Mutating a nanobody against the rRNA maturation RNase YbeY

The target is the rRNA maturation RNase YbeY from Candidatus Roizmanbacteria.

Target sequence: MINIYGSSRYKINKKGLKKFAQSVLDRYQIGKIANVNIALVGKRKMIELASKYKDENVALPVLSFSYYQDKTTSDNTLGEVVICYPQAVILAAQREKRVDQMFNTLVEHGIQNLFTK

Starting nanobody sequence (both chains are numbered sequentially): QVQLQESGGGLVQAGGSLRLSCAVSGSFSSIKAMGWYRQAPGKQREFVASINVVGIINYRDSVKGRFTISRDNAKNTVYLQMNSLKPEDTAVYYCNAKVLPPGSTGPAEGYWGQGTQVTVSS

This is the structural model for those sequences.
């Protein structure tokens, strides 16, 4: 299951992104009850996360945080995918892509990173 | 070694309040997420509240509006303010933390405290 969080000021096609992200998650066939959280954040919050976690002082367009699965609880969250909304918009413009296509690309990359490292 | 220590449980009358605390100590690189679970006798442990790496908060529906989770990053401590307590809130409350060990790049590991008893009398 895909859960999307973010301020209402971030204009995105949540329904389309959720559907696309679920299709990416389904490729890994890890069970129907697994959850991934997608969070949209601003530049300042992403700089804080990148500094703390990657030792970088920049707003990265996407970060992933994976969790070890603990079957002793009802928490089936595989991880968090964090997207910097303003950086995603800038990146879409730079690559001459629609914003929703850029969000799909970043979410796909973020979900893949939950499983490859 | 990572250790979680809960405090703040006790006996309270229905309608009363308690504040739980959970401090994380030991050797770790970072704390990614923290939360509270509870277990009543004869029941499975159930989710109560969580706060994740970006500060997103989630609650069990039955506690929304009555319980508030918060954290103090400087003290590596998570709190659960419990208001308008009901007898059905009686349980052992457990702290959980997703913690990154020193030198690790992930995934973060889950740790549990020993629990604190909350008893709500009618």
């Amino acid at each position: 299951m895909i859960n999307i969080y973010g301020s209402s000021r971030y204009k995105i096609n949540k329904k389309g992104l959720k559907k696309f992200a679920q299709s990416v998650l389904d490729r890994y066939q890890i069970g129907k009850i697994a959850n991934v959280n997608i969070a949209l954040v601003g530049k300042r919050k992403m700089i804080e996360l990148a500094s703390k976690y990657k030792d970088e002082n920049v707003a990265l367009p996407v970060l992933s945080f994976s969790y070890y699965q603990d079957k002793t609880t009802s928490d089936n969250t595989l991880g968090e995918v964090v997207i910097c909304y303003p950086q995603a918009v800038i990146l879409a413009a730079q690559r001459e892509k629609r914003v929703d296509q850029m969000f799909n690309t970043l979410v796909e990359h973020g979900i893949q990173n939950l499983f490859t490292k | 070694q990572v250790q979680l220590q809960e405090s703040g449980g006790g006996l309270v009358q229905a309608g009363g309040s308690l504040r739980l605390s959970c401090a994380v100590s030991g050797s770790f690189s970072s704390i990614k997420a923290m939360g509270w679970y509870r277990q009543a006798p004869g029941k499975q442990r159930e989710f109560v509240a969580s706060i994740n790496v970006v500060g997103i908060i989630n609650y069990r529906d039955s506690v929304k509006g009555r319980f508030t989770i918060s954290r103090d990053n400087a003290k590596n401590t998570v709190y659960l303010q419990m208001n308008s307590l009901k007898p059905e809130d009686t349980a052992v409350y457990y702290c959980n933390a997703k913690v990154l060990p020193p030198g690790s790049t992930g995934p973060a590991e889950g740790y549990w405290g020993q629990g604190t008893q909350v008893t709500v009398s009618s």

All structures and binding outcomes here are computational predictions, not experimental measurements.

Design 1. The nanobody receives aspartate in place of Asn52 and phenylalanine in place of Pro107. In CDR2, Asn52 hydrogen-bonds to target Glu80; in CDR3, Pro107 rests against target Ser66, Tyr67 and Tyr68. The pair scores far below the starting sequence, which remains the working design. No reliable binding pose emerges. Aspartate may repel Glu80, or phenylalanine may fit poorly, but their effects cannot be separated.

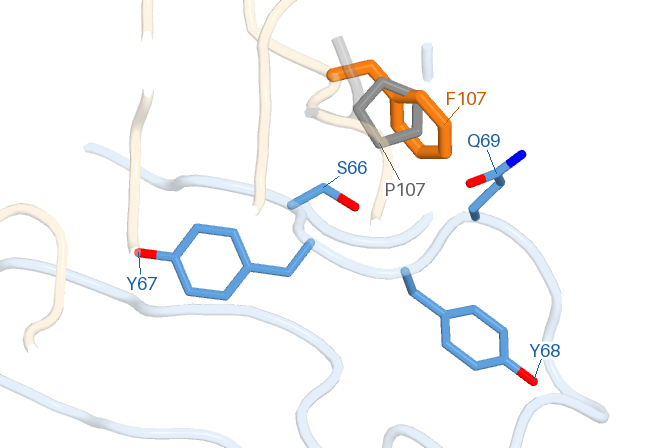
Phenylalanine in place of Pro107 near target Ser66, Tyr67, Tyr68 and Gln69, with the old side chain gray, the new one orange and target residues blue. In every panel, a dashed line is a polar contact in that particular model; some don't hold up in repeat predictions, and the text doesn't count them.

Design 2. CDR2 takes lysine in place of Asn58, which only grazes target Tyr5. The mutation is predicted to be neutral and is not kept. Lysine does reach far enough to pack against Tyr5, but this apparently peripheral contact seems to add little.

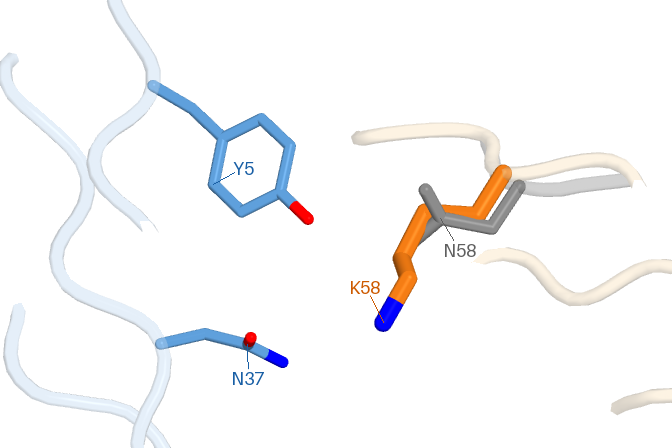
Lysine in place of Asn58, with target Tyr5 and Asn37.

Design 3. Here the mutation is glutamine in place of Lys98, a CDR3 residue that lies against target Tyr67 and forms a salt bridge with target Asp75. This design scores far below the working design. The model cannot place it confidently on the target. Glutamine is shorter and uncharged, so the loss may reflect lysine's reach, its charge or both.

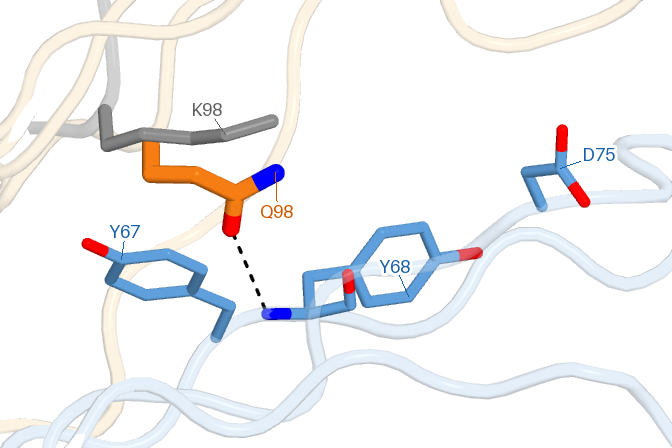
Glutamine in place of Lys98, with target Tyr67, Tyr68 and Asp75.

Design 4. This design has proline in place of Ile57 in CDR2 and serine in place of Gly110 in CDR3. Neither original residue touches the target consistently. Together the mutations are predicted to be beneficial, and both enter the working design. Ser110 hydrogen-bonds to target Asp70, while Pro57 makes no steady contact. Elsewhere, binder Ser30 meets target Tyr53, and the backbones of binder Ile31 and Val53 hydrogen-bond to target Tyr53 and Glu80, respectively. The new bonds or stiffer loops could explain the gain, though neither mutation can be credited alone. Binder Lys98 loses its salt bridge here, suggesting that the bridge is only part of its value.

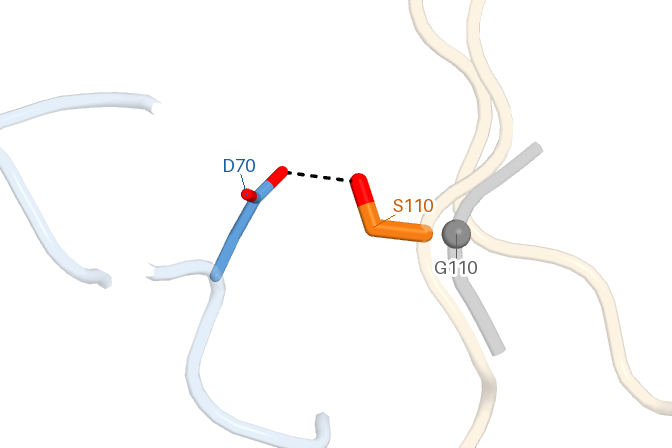
Serine in place of Gly110, with target Asp70.

Design 5. CDR3 now gets proline in place of Thr105, which has no steady target contact, and glycine in place of Pro107, which sits against target Ser66, Tyr67 and Tyr68. The combination is predicted to be strongly deleterious and is dropped. Gly107 makes a backbone hydrogen bond to Tyr68 but loses proline's packing, and Pro105 stays out of contact. Binder Val53 also parts from target Glu80. Lost packing or an altered loop shape could be responsible.

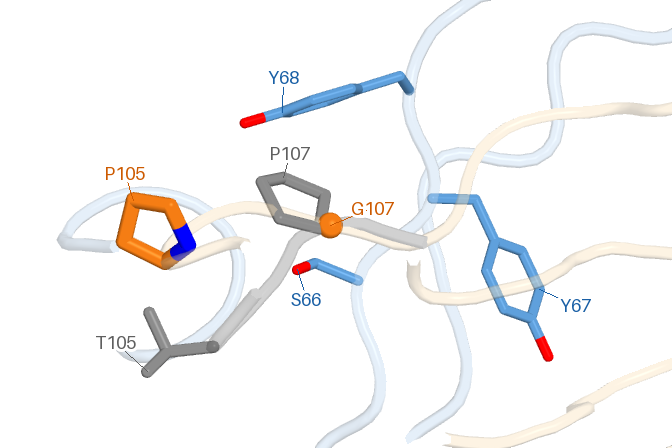
Glycine in place of Pro107 and proline in place of Thr105, with target Ser66, Tyr67 and Tyr68.

Design 6. In CDR1, the mutation is tyrosine in place of Lys32, whose side chain lies against target Tyr53, Phe65 and Tyr67. The result scores above the working design and replaces it. Tyrosine keeps the same partners, so the gain probably comes from how it meets them: a broad, uncharged ring suits an aromatic patch better than a flexible, charged chain. That seems to outweigh small losses elsewhere, including the backbone bond from binder Val53 to target Glu80.

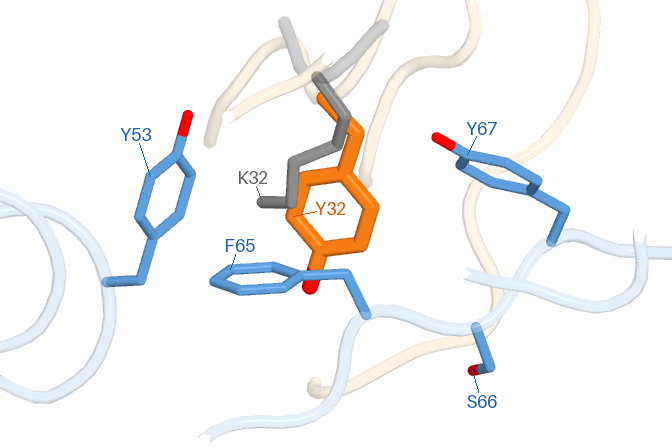
Tyrosine in place of Lys32, with target Tyr53, Phe65, Ser66 and Tyr67.

Design 7. CDR2 receives aspartate in place of Val54, which nestles against target Val82. The predicted effect is severely deleterious, and valine stays. No dependable pose is found. The likely difficulty is that a carboxylate must shed water to sit on this nonpolar surface and gets little in return.

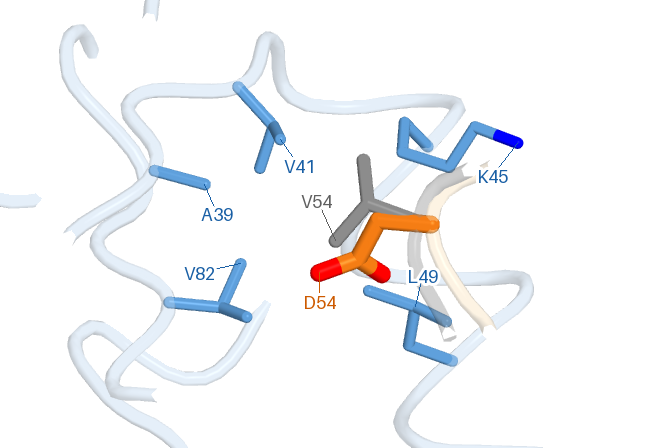
Aspartate in place of Val54, overlaid on the earlier design's pose, with target Ala39, Val41, Lys45, Leu49 and Val82.

Design 8. This design carries aspartate in place of Ile56, a CDR2 residue that leans on target Tyr5. It scores below the working design. Aspartate makes no lasting contact, binder Asn52 loses its hydrogen bond to target Glu80, and binder Arg71 comes near the like-charged target Lys52. Removing the hydrophobic contact with Tyr5 may let the loop settle less favorably.

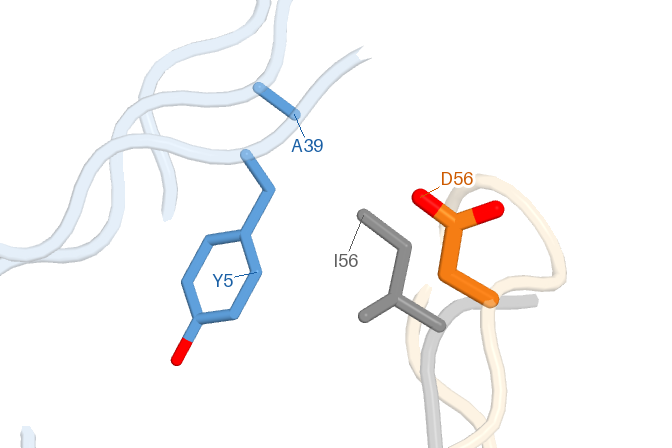
Aspartate in place of Ile56, with target Tyr5 and Ala39.

Design 9. CDR1 takes aspartate in place of Tyr32 and phenylalanine in place of Ala33. Tyr32 covers target Tyr53, Phe65 and Tyr67, and Ala33 also touches Tyr67. The pair falls far below the working design in score. Asp32 hydrogen-bonds to Tyr53 but gives up the aromatic packing, Phe33 still touches Tyr67, and binder Ile31 loses its backbone bond to Tyr53. Losing the ring at position 32 is a plausible cause, although crowding by Phe33 may contribute.

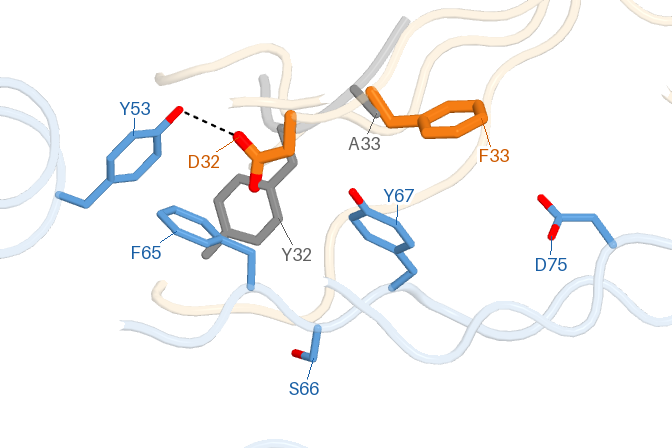
Aspartate in place of Tyr32 and phenylalanine in place of Ala33, with target Tyr53, Phe65, Ser66, Tyr67 and Asp75.

Design 10. The only mutation is serine in place of Tyr32, the binder's ring against target Tyr53, Phe65 and Tyr67. It is predicted to be strongly deleterious. Serine hardly reaches these residues. Since it keeps a hydroxyl and adds no charge, the patch appears to need bulk, which lysine supplies and tyrosine supplies in a better form.

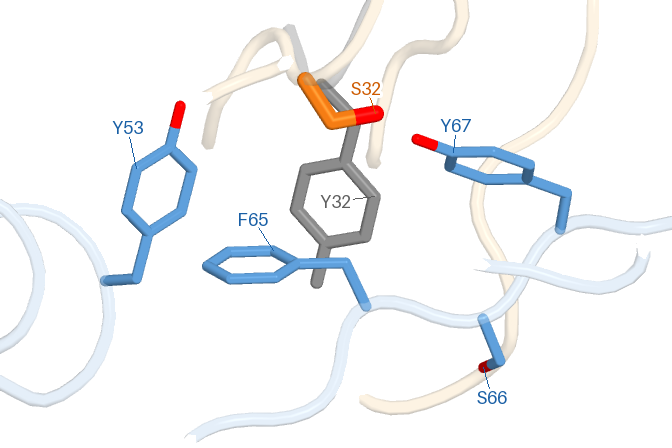
Serine in place of Tyr32, with target Tyr53, Phe65, Ser66 and Tyr67.

Design 11. CDR3 gets leucine in place of Ala108, whose backbone hydrogen-bonds to the backbone of target Ser66 and Tyr68. This scores about level with the working design, so alanine stays. Leucine preserves the backbone pairing and adds packing on target Tyr67, but the pose shifts. Binder Tyr32 leaves Tyr67 and bonds to target Glu80, while binder Ile31 loses its bond to target Tyr53. The gains and losses seem to cancel.

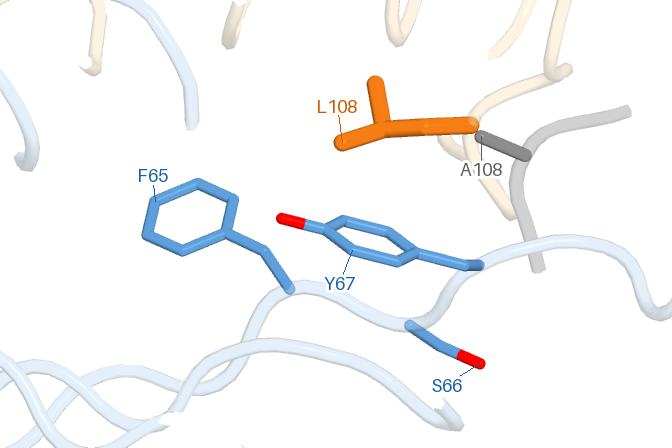
Leucine in place of Ala108, with target Phe65, Ser66 and Tyr67.

Design 12. This design has tryptophan in place of Pro107, the CDR3 residue lying along target Ser66, Tyr67 and Tyr68. The mutation is predicted to be deleterious. Tryptophan keeps Ser66 and Tyr68 and extends to target Phe115 and Lys117, but leaves Tyr67. The wider reach apparently cannot replace proline's compact fit or its restraint on the loop.

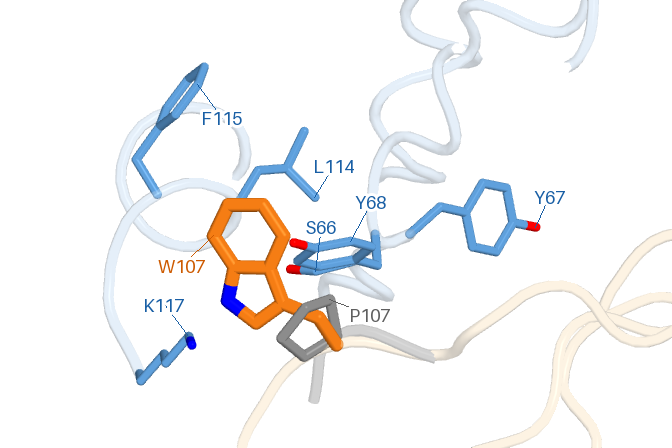
Tryptophan in place of Pro107, with target Ser66, Tyr67, Tyr68, Leu114, Phe115 and Lys117.

Design 13. CDR2 takes serine in place of Asn52, which packs against and hydrogen-bonds to target Glu80. The design scores below the working design. Serine only brushes Glu80, and the binder's gains, a Val53 backbone bond to Glu80 and Val54 packing on target Leu49, do not compensate. Asparagine probably has the length needed to donate a hydrogen bond to the carboxylate.

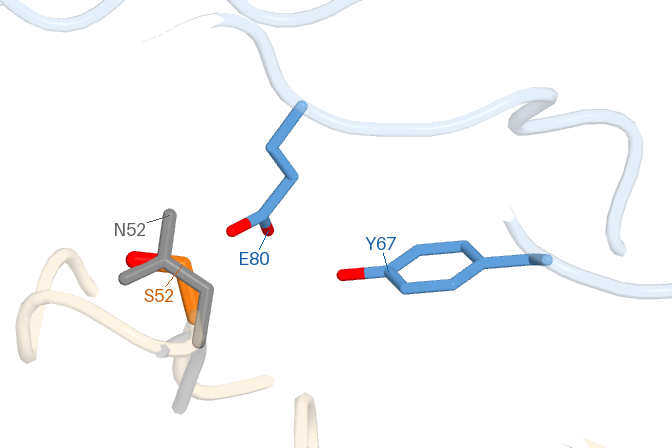
Serine in place of Asn52, with target Tyr67 and Glu80.

Design 14. The mutation is isoleucine in place of Ala108, the binder residue paired through its backbone with target Ser66 and Tyr68. The predicted effect is strongly deleterious. Isoleucine loses that pairing and touches target Asp70 instead, while binder Pro107 comes away from target Ser66, Tyr67 and Tyr68. Unlike leucine, isoleucine branches right beside the backbone, which may prevent the chains from approaching closely.

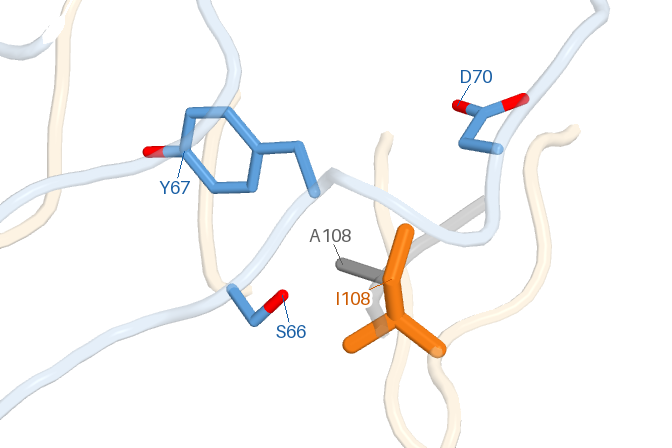
Isoleucine in place of Ala108, with target Ser66, Tyr67 and Asp70.

Design 15. This design tries glutamine in place of Ala108, again where the binder's backbone meets target Ser66 and Tyr68. It scores far below the working design. Without a trustworthy pose, there are no contacts to explain the result. Size alone is an unlikely cause, given that leucine is tolerated; a polar amide may be poorly accommodated here.

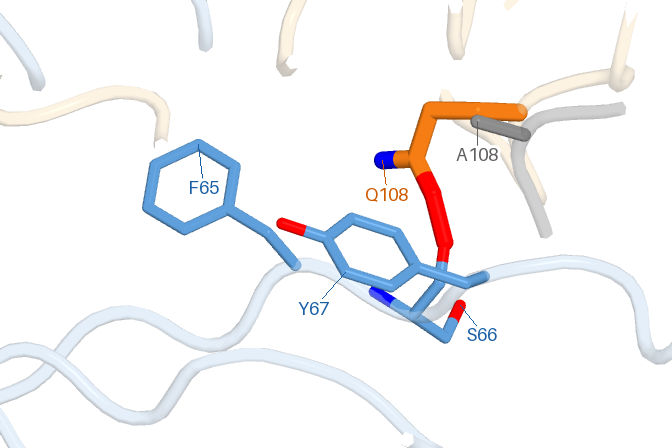
Glutamine in place of Ala108, with target Phe65, Ser66 and Tyr67.

Design 16. The binder receives tryptophan in place of Ile31 in CDR1 and serine in place of Gly106 in CDR3. Ile31 hydrogen-bonds through its backbone to target Tyr53, and Gly106 just grazes target Ser66. The pair is predicted to be strongly deleterious and is discarded. Both contacts persist, so they do not account for the loss. Either mutation might strain its own loop.

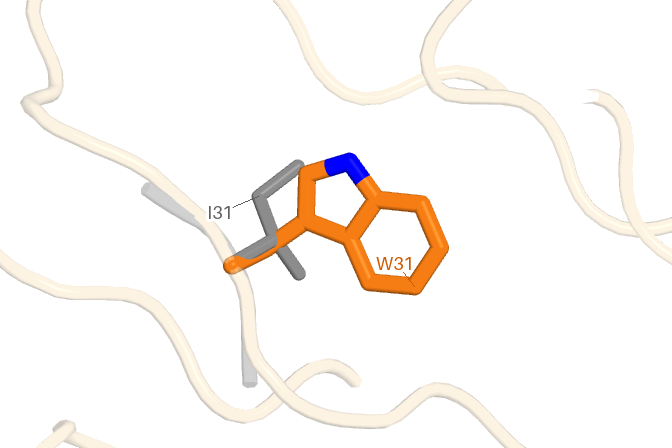
Tryptophan in place of Ile31, with no target residue near enough to be drawn.

The best overall is design 6, which scores far above the starting nanobody. It carries tyrosine in place of Lys32, proline in place of Ile57 and serine in place of Gly110. Its confidently modelled interface includes the salt bridge between binder Lys98 and target Asp75, though the contact between binder Ser110 and target Asp70 is not among its steady features.

Final sequence: QVQLQESGGGLVQAGGSLRLSCAVSGSFSSIYAMGWYRQAPGKQREFVASINVVGIPNYRDSVKGRFTISRDNAKNTVYLQMNSLKPEDTAVYYCNAKVLPPGSTGPAESYWGQGTQVTVSS

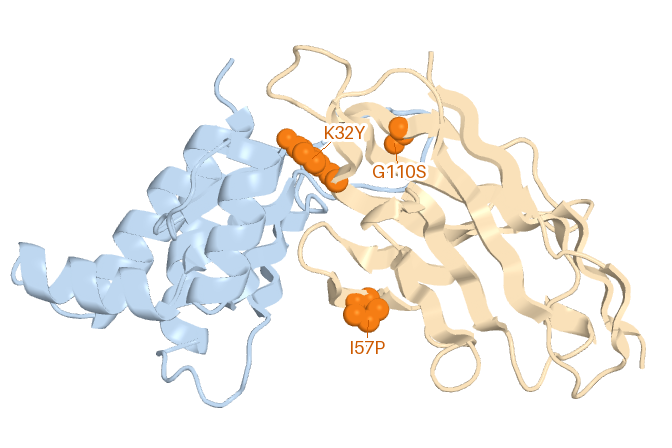
The whole final complex, with the target pale blue, the binder pale orange and the side chains that differ from the start as orange spheres.

For this target, the predictions favor a large aromatic side chain at binder position 32, covering target Tyr53, Phe65 and Tyr67. In CDR2, they favor asparagine at 52 as a hydrogen-bond donor to target Glu80, with hydrophobic residues at 54 and 56 against target Val82 and Tyr5. In CDR3, they favor lysine at 98 beside target Tyr67 and Asp75, proline at 107, and a residue at 108 that preserves backbone pairing with target Ser66 and Tyr68, as alanine and leucine do. Binder Pro57 and Ser110 are supported only as a pair.

The predictions argue against aspartate at the binder's hydrophobic positions 54 and 56, serine at 32 or 52, glutamine at 98, tryptophan at 107, and isoleucine or glutamine at 108. Added contacts at 58, 107 and 108 bring no predicted gain, so preserving the close fit along target residues 65 to 68 appears to matter more than reaching additional surface.